# A nanobody at the surface of a HAD-like domain

The target was a HAD-like domain protein, named for the haloacid dehalogenase fold. Its site combined an aromatic strand, neighboring helices and loops, and a cluster of aspartates.

Target sequence: MKIIFLDIDGVLNNAMDIDEHQDVMLNGEYYGFYSPRCVDRLNSLTEKTGASIVLGSVWRSGLTIDEINELFTNMGINAKCIGKTDELHQRWAFRGNEIHKWMIDNKELIGSYYDFRSYVILDDDTDMLMWHNNNYVNCDPEIGMTDRTVSKAQAILNHAPCHDAGQEFI

Starting nanobody: DVQLVESGGGVVQPGGSLRLSCVASGYTSTITEAGWYRQAPGKEREKVAHISRKGVLYYADSAKGRFTISRDESKNTVYLQMNSLRPEDTAAYYCRARTTDRPAFYWGQGTLVTVSS

Predicted structure:
Amino acid sequence: MKIIFLDIDGVLNNAMDIDEHQDVMLNGEYYGFYSPRCVDRLNSLTEKTGASIVLGSVWRSGLTIDEINELFTNMGINAKCIGKTDELHQRWAFRGNEIHKWMIDNKELIGSYYDFRSYVILDDDTDMLMWHNNNYVNCDPEIGMTDRTVSKAQAILNHAPCHDAGQEFI
Amino acid sequence: DVQLVESGGGVVQPGGSLRLSCVASGYTSTITEAGWYRQAPGKEREKVAHISRKGVLYYADSAKGRFTISRDESKNTVYLQMNSLRPEDTAAYYCRARTTDRPAFYWGQGTLVTVSS
Repeated sequence: MKIIFLDIDGVLNNAMDIDEHQDVMLNGEYYGFYSPRCVDRLNSLTEKTGASIVLGSVWRSGLTIDEINELFTNMGINAKCIGKTDELHQRWAFRGNEIHKWMIDNKELIGSYYDFRSYVILDDDTDMLMWHNNNYVNCDPEIGMTDRTVSKAQAILNHAPCHDAGQEFI
Repeated sequence: DVQLVESGGGVVQPGGSLRLSCVASGYTSTITEAGWYRQAPGKEREKVAHISRKGVLYYADSAKGRFTISRDESKNTVYLQMNSLRPEDTAAYYCRARTTDRPAFYWGQGTLVTVSS
């Protein structure tokens, strides 16, 4: 099983492309905006790897998994959301802690969190735990998810060497 | 129930400045992210500026270098400082904000900006 721990803000949207952003609605209300280019890159990654998504974005707040998958459909995301991380608070509100807890809680799905390595974290946040460092692809919120992000994430999910095949595209 | 209230609109000459404000009402509802949209008569509504929960600033090309979005957390208020105003900036300006009480955005009722001689 391959898993993407996905943030949305700074990954699927970006400061550079705001004029090209599309608003997304769910149940008649606005939930945010996204870059179609960044979503196309996510779809390329999930098509190439078969990865499923666990959502860690603030966009998950108050939504069921079914509602998140409807939101993904409305954004043009083809991959399935299979879960969301818990929203931890105060001194525990680090993205790495939330991801770690999900892995502990989902042992039946992924086995021991200690042995599970077929995952990647796509996030613009810098508060990851050191032990996730080899599975983390940091996105620059100015540009979001790029073709280089796809190459790095694919290599991590497939346990393959990452070749820097090209320039970052905007 | 949260209500967003815009203010600061008005009539200004080309080259002038205006500061729009958006205040969220409600005892426990803090703005976590917000943006400004505008709609001129006969045109589609467009995003002008946005400030994310982490403080990342987003500007439409038409606003870059002239407009500044900011947030004052102590006043639960978001601002749009508009400088070097042009006639094409004439529109109704709407605040859109997410708050701590729900994941969907609230919309304000709008404030009119008119740039003319």

Residues are numbered sequentially along each chain, without an antibody numbering scheme. All structures and effects were computed rather than measured, each effect reflecting a model's assessment of the interface. Each variant was made from the running best and compared with it, and only improvements were carried forward. Mutated residues always belong to the binder.

## CDR3 along the target's strand

The first variant changed Ala104 to Pro. The alanine lay against target Glu29 and Tyr31. The mutation was computed to be unfavorable. Proline kept both contacts, but binder Lys54, in CDR2, lost its salt bridge to target Asp125. The local contacts did not explain the decline.

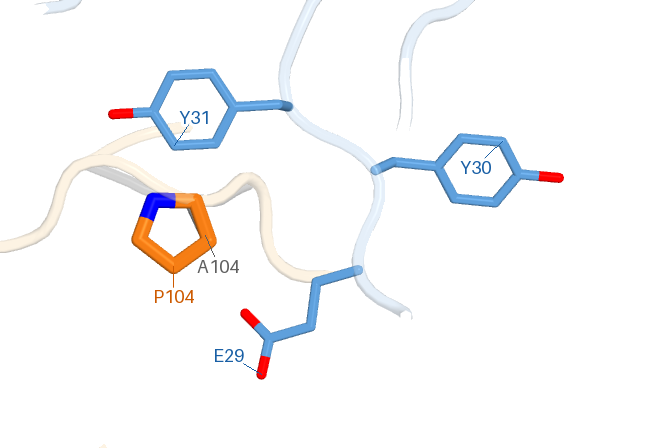
Ala104 to Pro beside target Glu29, Tyr30 and Tyr31, with the old side chain gray, the new one orange and target residues blue. Throughout, dashed lines are the polar contacts of just the one model drawn; the text follows the consensus of the predictions, so the two can differ.

Arg102 to Ser replaced a residue that formed a salt bridge with target Glu29. By the model, this variant was far less likely to bind. No reliable complex emerged. Serine has neither the charge nor the reach of arginine, so the ion pair may have helped position the loop.

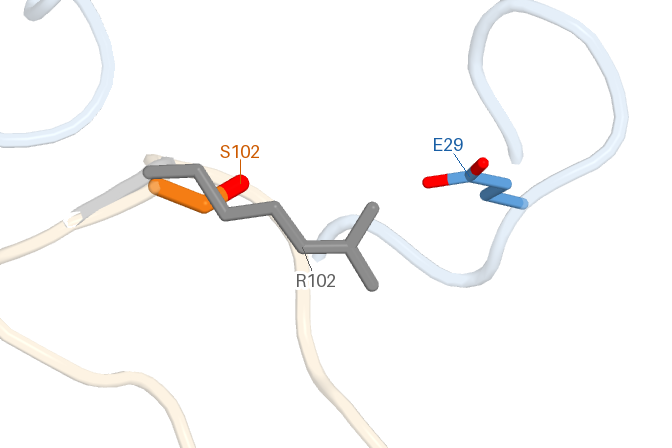
Arg102 to Ser, with target Glu29.

Next came Phe105 to Val. The phenylalanine covered target Tyr30, Tyr31 and Gly32, and its backbone hydrogen-bonded to that of Tyr30. The change was predicted to be severely damaging, and the binder could not be placed with confidence. A short, β-branched side chain probably could not lie along the strand as the longer one had.

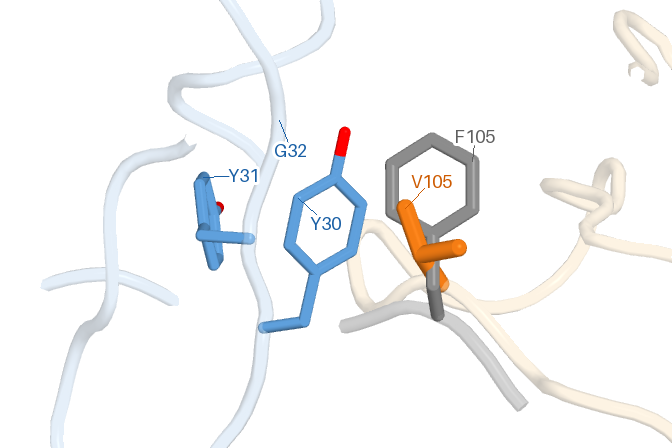
Phe105 to Val, with target Tyr30, Tyr31 and Gly32.

## The face around target Tyr30 and Phe33

In CDR2, His50 to Tyr altered a residue resting on target Phe33. The result was computed to be highly unfavorable, with no dependable binding geometry. The larger ring may have crowded a space that histidine fitted.

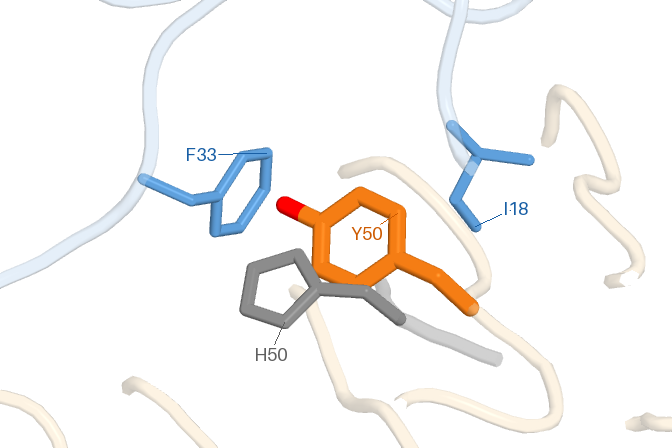
His50 to Tyr, with target Ile18 and Phe33.

One variant combined Thr30 to Ser, Arg96 to Tyr and Phe105 to Met. Binder Thr30 had no consistent contact, Arg96 paired with target Asp23, and Phe105 lay along the strand. The model made this variant much more likely to bind, and it became the running best.

Binder Ser30 remained free, while Tyr96 settled against target Tyr30. Met105 kept the backbone hydrogen bond and the packing on target Tyr30 and Tyr31, though not on Gly32. In the framework, binder Tyr37 also came to rest on target Tyr30, and binder Arg45 formed a salt bridge to target Asp23. Closer enclosure of the target's tyrosine was a plausible cause, but no single mutation could be credited.

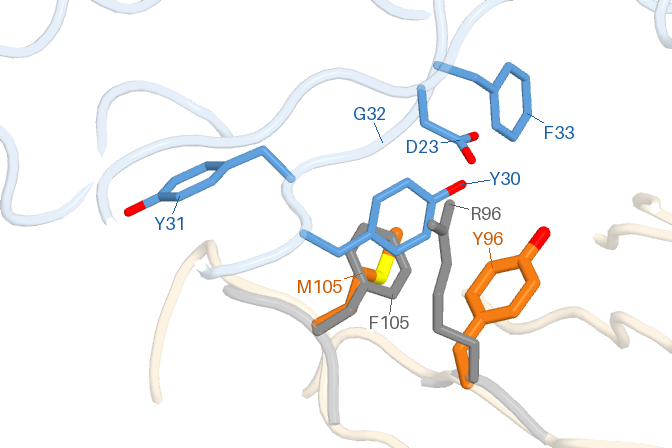
Phe105 to Met and Arg96 to Tyr, with target Asp23 and Tyr30 through Phe33.

## The CDR loops across the site

Val56 to Tyr, Tyr96 to Phe and Ala104 to Arg were tried together. The original residues touched target Pro141, Tyr30, and Glu29 with Tyr31, respectively. The combination was predicted to be very damaging.

Tyr56 kept the Pro141 contact, reached target Asp9 and Gly10, and hydrogen-bonded to target Asp124. However, Phe96 made no lasting contact and Arg104 only grazed target Glu29. Binder Arg45 and Arg102 lost their salt bridges, and binder Pro103 left target Tyr31. The loosening of CDR3 apparently outweighed the gains in CDR2.

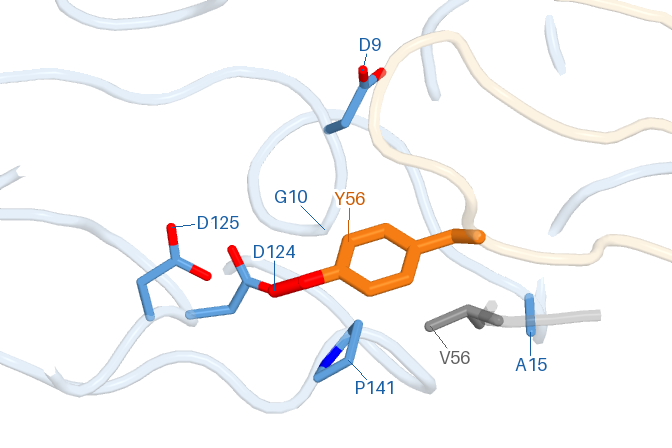
Val56 to Tyr, with target Asp9, Gly10, Asp124 and Pro141.

Another variant carried Tyr59 to Trp, Tyr96 to Lys and Arg98 to Met. Binder Tyr59 had brushed target Ile18, and Tyr96 had leaned on target Tyr30. Arg98 had touched target Val58 and hydrogen-bonded to the backbone of target Tyr31. Binding became far less likely by the model, which found no convincing arrangement. Losing both an aromatic contact and a hydrogen-bond donor at the strand could account for this, although the effects were not separated.

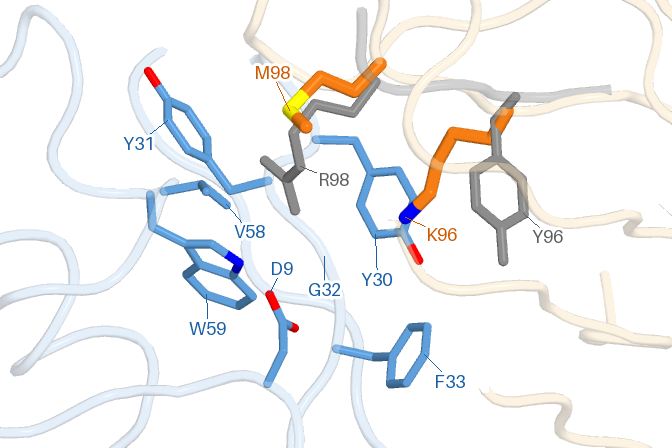
Arg98 to Met and Tyr96 to Lys, overlaid on the earlier design's pose, with target Tyr30, Tyr31 and Val58.

Ala104 to Met lengthened the side chain next to target Glu29 and Tyr31. It was predicted to be tolerated, without benefit. Methionine touched the same two residues, while binder Arg102 lost its bridge to target Glu29 and binder Met105 its contact with target Tyr31. That bridge was therefore dispensable in this setting, and the earlier effect of serine at 102 may have involved more than charge.

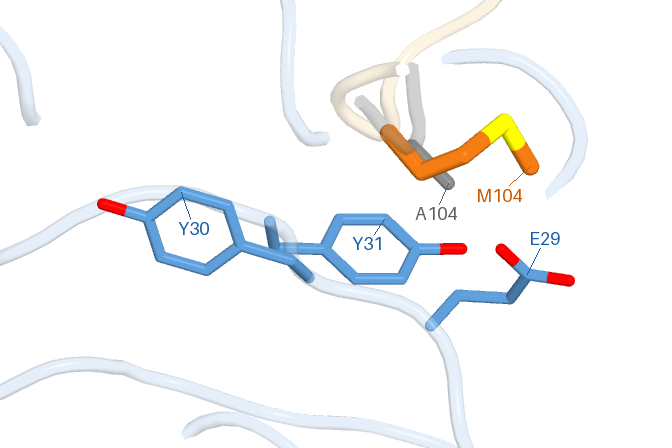
Ala104 to Met, with target Glu29, Tyr30 and Tyr31.

Pro103 to Ala removed a ring that sat against target Tyr31, Trp59 and Ser61. This was computed to be favorable and was carried forward. Alanine kept all three contacts, although binder Arg45 parted from target Asp23 and binder Tyr58 from target His21. The contacts gave no clear explanation. Freeing the backbone from proline's constraint may have let the loop settle better.

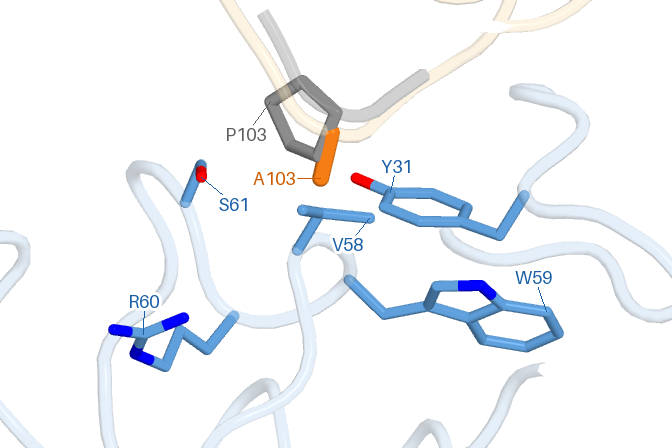
Pro103 to Ala, with target Tyr31, Trp59 and Ser61.

Glu33 to Leu was then combined with Val56 to Tyr and Tyr59 to Ser. Binder Glu33 lay near the similarly charged target Asp9, Val56 touched target Pro141, and Tyr59 skimmed target Ile18. The prediction was strongly unfavorable and gave no trustworthy complex. Removing an apparent repulsion was not enough to offset whatever did the harm. Both variants with Tyr56 had fared badly, but each carried other mutations.

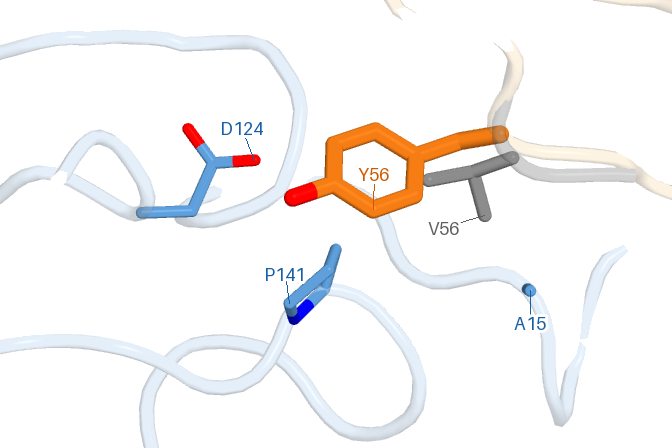
Val56 to Tyr, overlaid on the earlier design's pose, with target Ala15, Asp124 and Pro141.

Thr100 to Ser trimmed a CDR3 residue with no persistent target contact. The predicted likelihood of binding was essentially unchanged. Serine also stayed clear of the target, so the missing methyl group presumably mattered little.

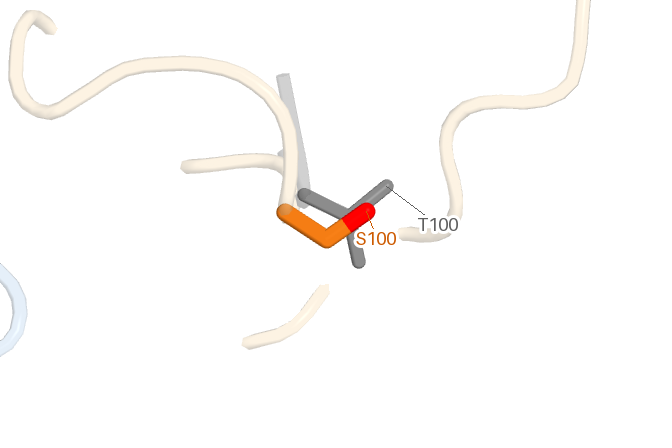
Thr100 to Ser, with no target residue near enough to be drawn.

## The target's Asp9 to Ile18 segment and the adjoining strand

Tyr58 to Thr shortened a CDR2 residue that hydrogen-bonded to target Asn13 and packed against target Asn14, Ala15, Ile18 and Phe33. The variant was less likely to bind, by the model. Threonine retained only Ala15 and Ile18. Although it too has a hydroxyl group, it seemed too short to reach Asn13 or span the patch.

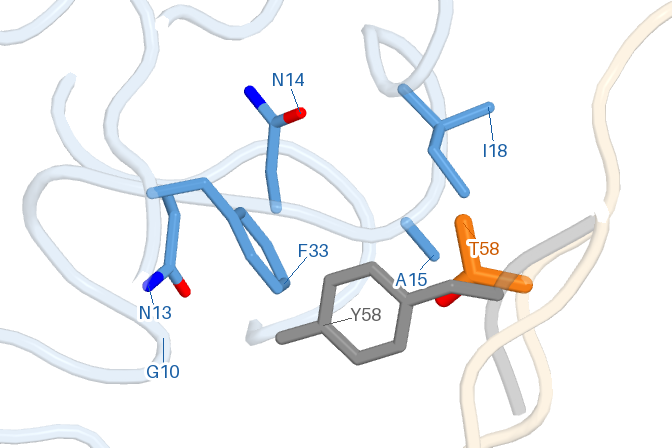
Tyr58 to Thr, with target Asn13, Asn14, Ala15, Ile18 and Phe33.

Ala104 to Pro was tried again, with the alanine still against target Glu29 and Tyr31. This time it was predicted to be tolerated, with no gain. Proline again preserved both contacts. Its cost seemed to depend on the surrounding sequence, perhaps because the preceding residue was no longer a proline.

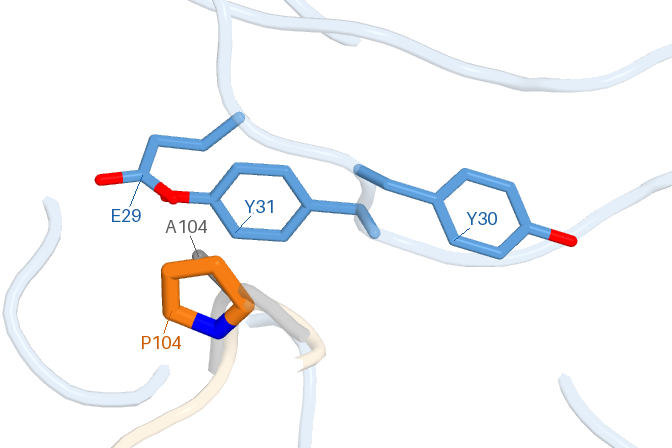
Ala104 to Pro, with target Glu29, Tyr30 and Tyr31.

In CDR1, Glu33 to Asp shortened the acidic side chain near target Asp9. The mutation was predicted to be advantageous and entered the running best. The like charges remained close. Elsewhere, binder Thr32 gained contact with target Val58 and binder Tyr58 with target Asn13, while binder Lys54 approached the positive target Arg95. The shorter side chain may have allowed closer seating despite the repulsion.

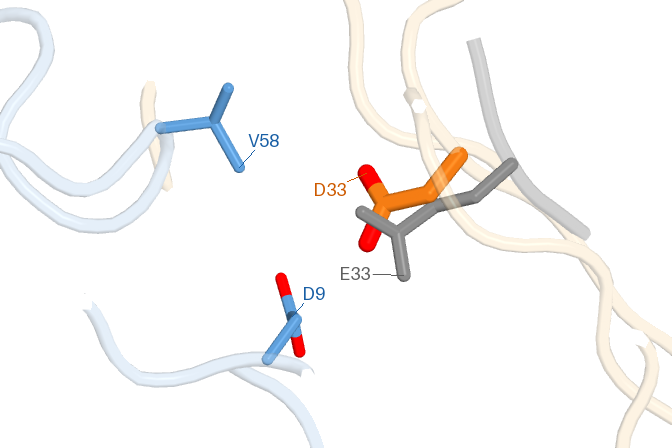
Glu33 to Asp, with target Asp9 and Val58.

Leu57 to Asp, Tyr58 to Trp and Tyr96 to Ser formed another variant. Leu57 had only grazed target Ala15, Tyr58 had spanned the patch from target Asn13 to Phe33, and Tyr96 had rested on target Tyr30. Together they were computed to be unfavorable.

Asp57 remained marginal, and Ser96 scarcely reached target Tyr30. Trp58 kept target Asn14, Ala15 and Ile18 and hydrogen-bonded to the Asn14 backbone, but lost Asn13 and Phe33. Binder Tyr37 also lost its hydrogen bond to target Asp23. Poorer coverage of the two target aromatics probably contributed.

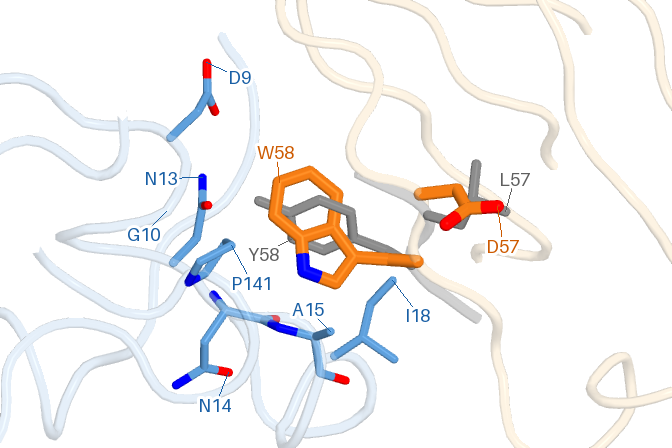
Tyr58 to Trp and Leu57 to Asp, with target Asn13, Asn14, Ala15 and Ile18.

Val56 to Ile, Tyr58 to Ser and Tyr59 to Leu were made together. Val56 had touched target Pro141, Tyr58 had held the Asn13 patch, and Tyr59 had lightly met target Ile18. By the model, binding was much less likely.

The nanobody shifted, bringing Ile56 onto target Asn13, Asn14 and Phe33. Ser58 touched only Phe33, and Leu59 had no stable partner. Binder Tyr37, Lys47 and His50 made new contacts with target Tyr30, but Tyr37 lost its earlier hydrogen bonds and Lys47 left target Ile18. Removing the ring at 58 may have freed the binder to slide.

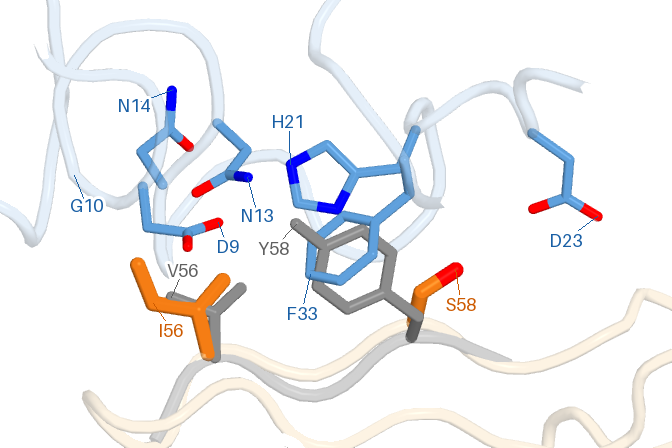
Tyr58 to Ser and Val56 to Ile, with the old binder overlaid on the new pose beside target Asn13, Asn14 and Phe33.

## The interface as a whole

The best design carried Thr30 to Ser, Glu33 to Asp, Arg96 to Tyr, Pro103 to Ala and Phe105 to Met. Its interface was confidently predicted, and by the model it was far more likely to bind than the starting nanobody.

Final sequence: DVQLVESGGGVVQPGGSLRLSCVASGYTSSITDAGWYRQAPGKEREKVAHISRKGVLYYADSAKGRFTISRDESKNTVYLQMNSLRPEDTAAYYCYARTTDRAAMYWGQGTLVTVSS

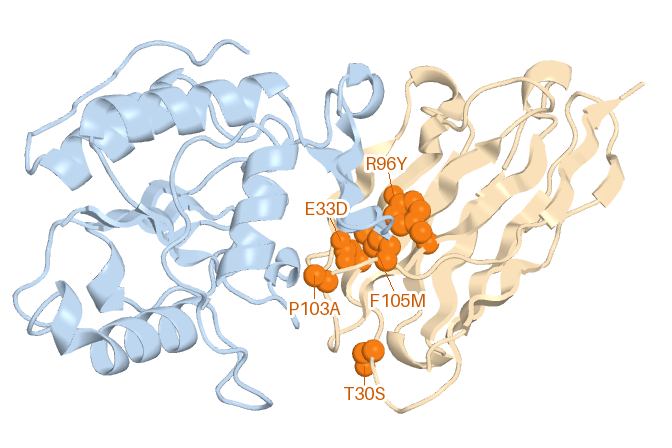
The final complex, with the target pale blue, the binder pale orange and side chains that differ from the start as orange spheres.

The predictions favored enclosing target Tyr30 with binder Tyr37, Tyr96, Met105 and Trp107, supported by a backbone hydrogen bond from position 105. Nearby, they favored arginine at 102, facing target Glu29, and alanine over proline at 103. Position 104 gained nothing from a larger residue.

Around target Phe33, they favored histidine at binder position 50 and tyrosine at 58, which also reached target Asn13. Near target Asp9, aspartate was preferred to glutamate at binder position 33. Binder Lys54 supplied positive charge to target Asp7, Asp123, Asp124 and Asp125, although it was never varied.

The clearest mutations to avoid were tyrosine at binder position 50, threonine at 58, serine at 102 and valine at 105. Bulk at 56 and replacement of Tyr96 or Arg98 also looked risky, but that evidence came only from combined mutations.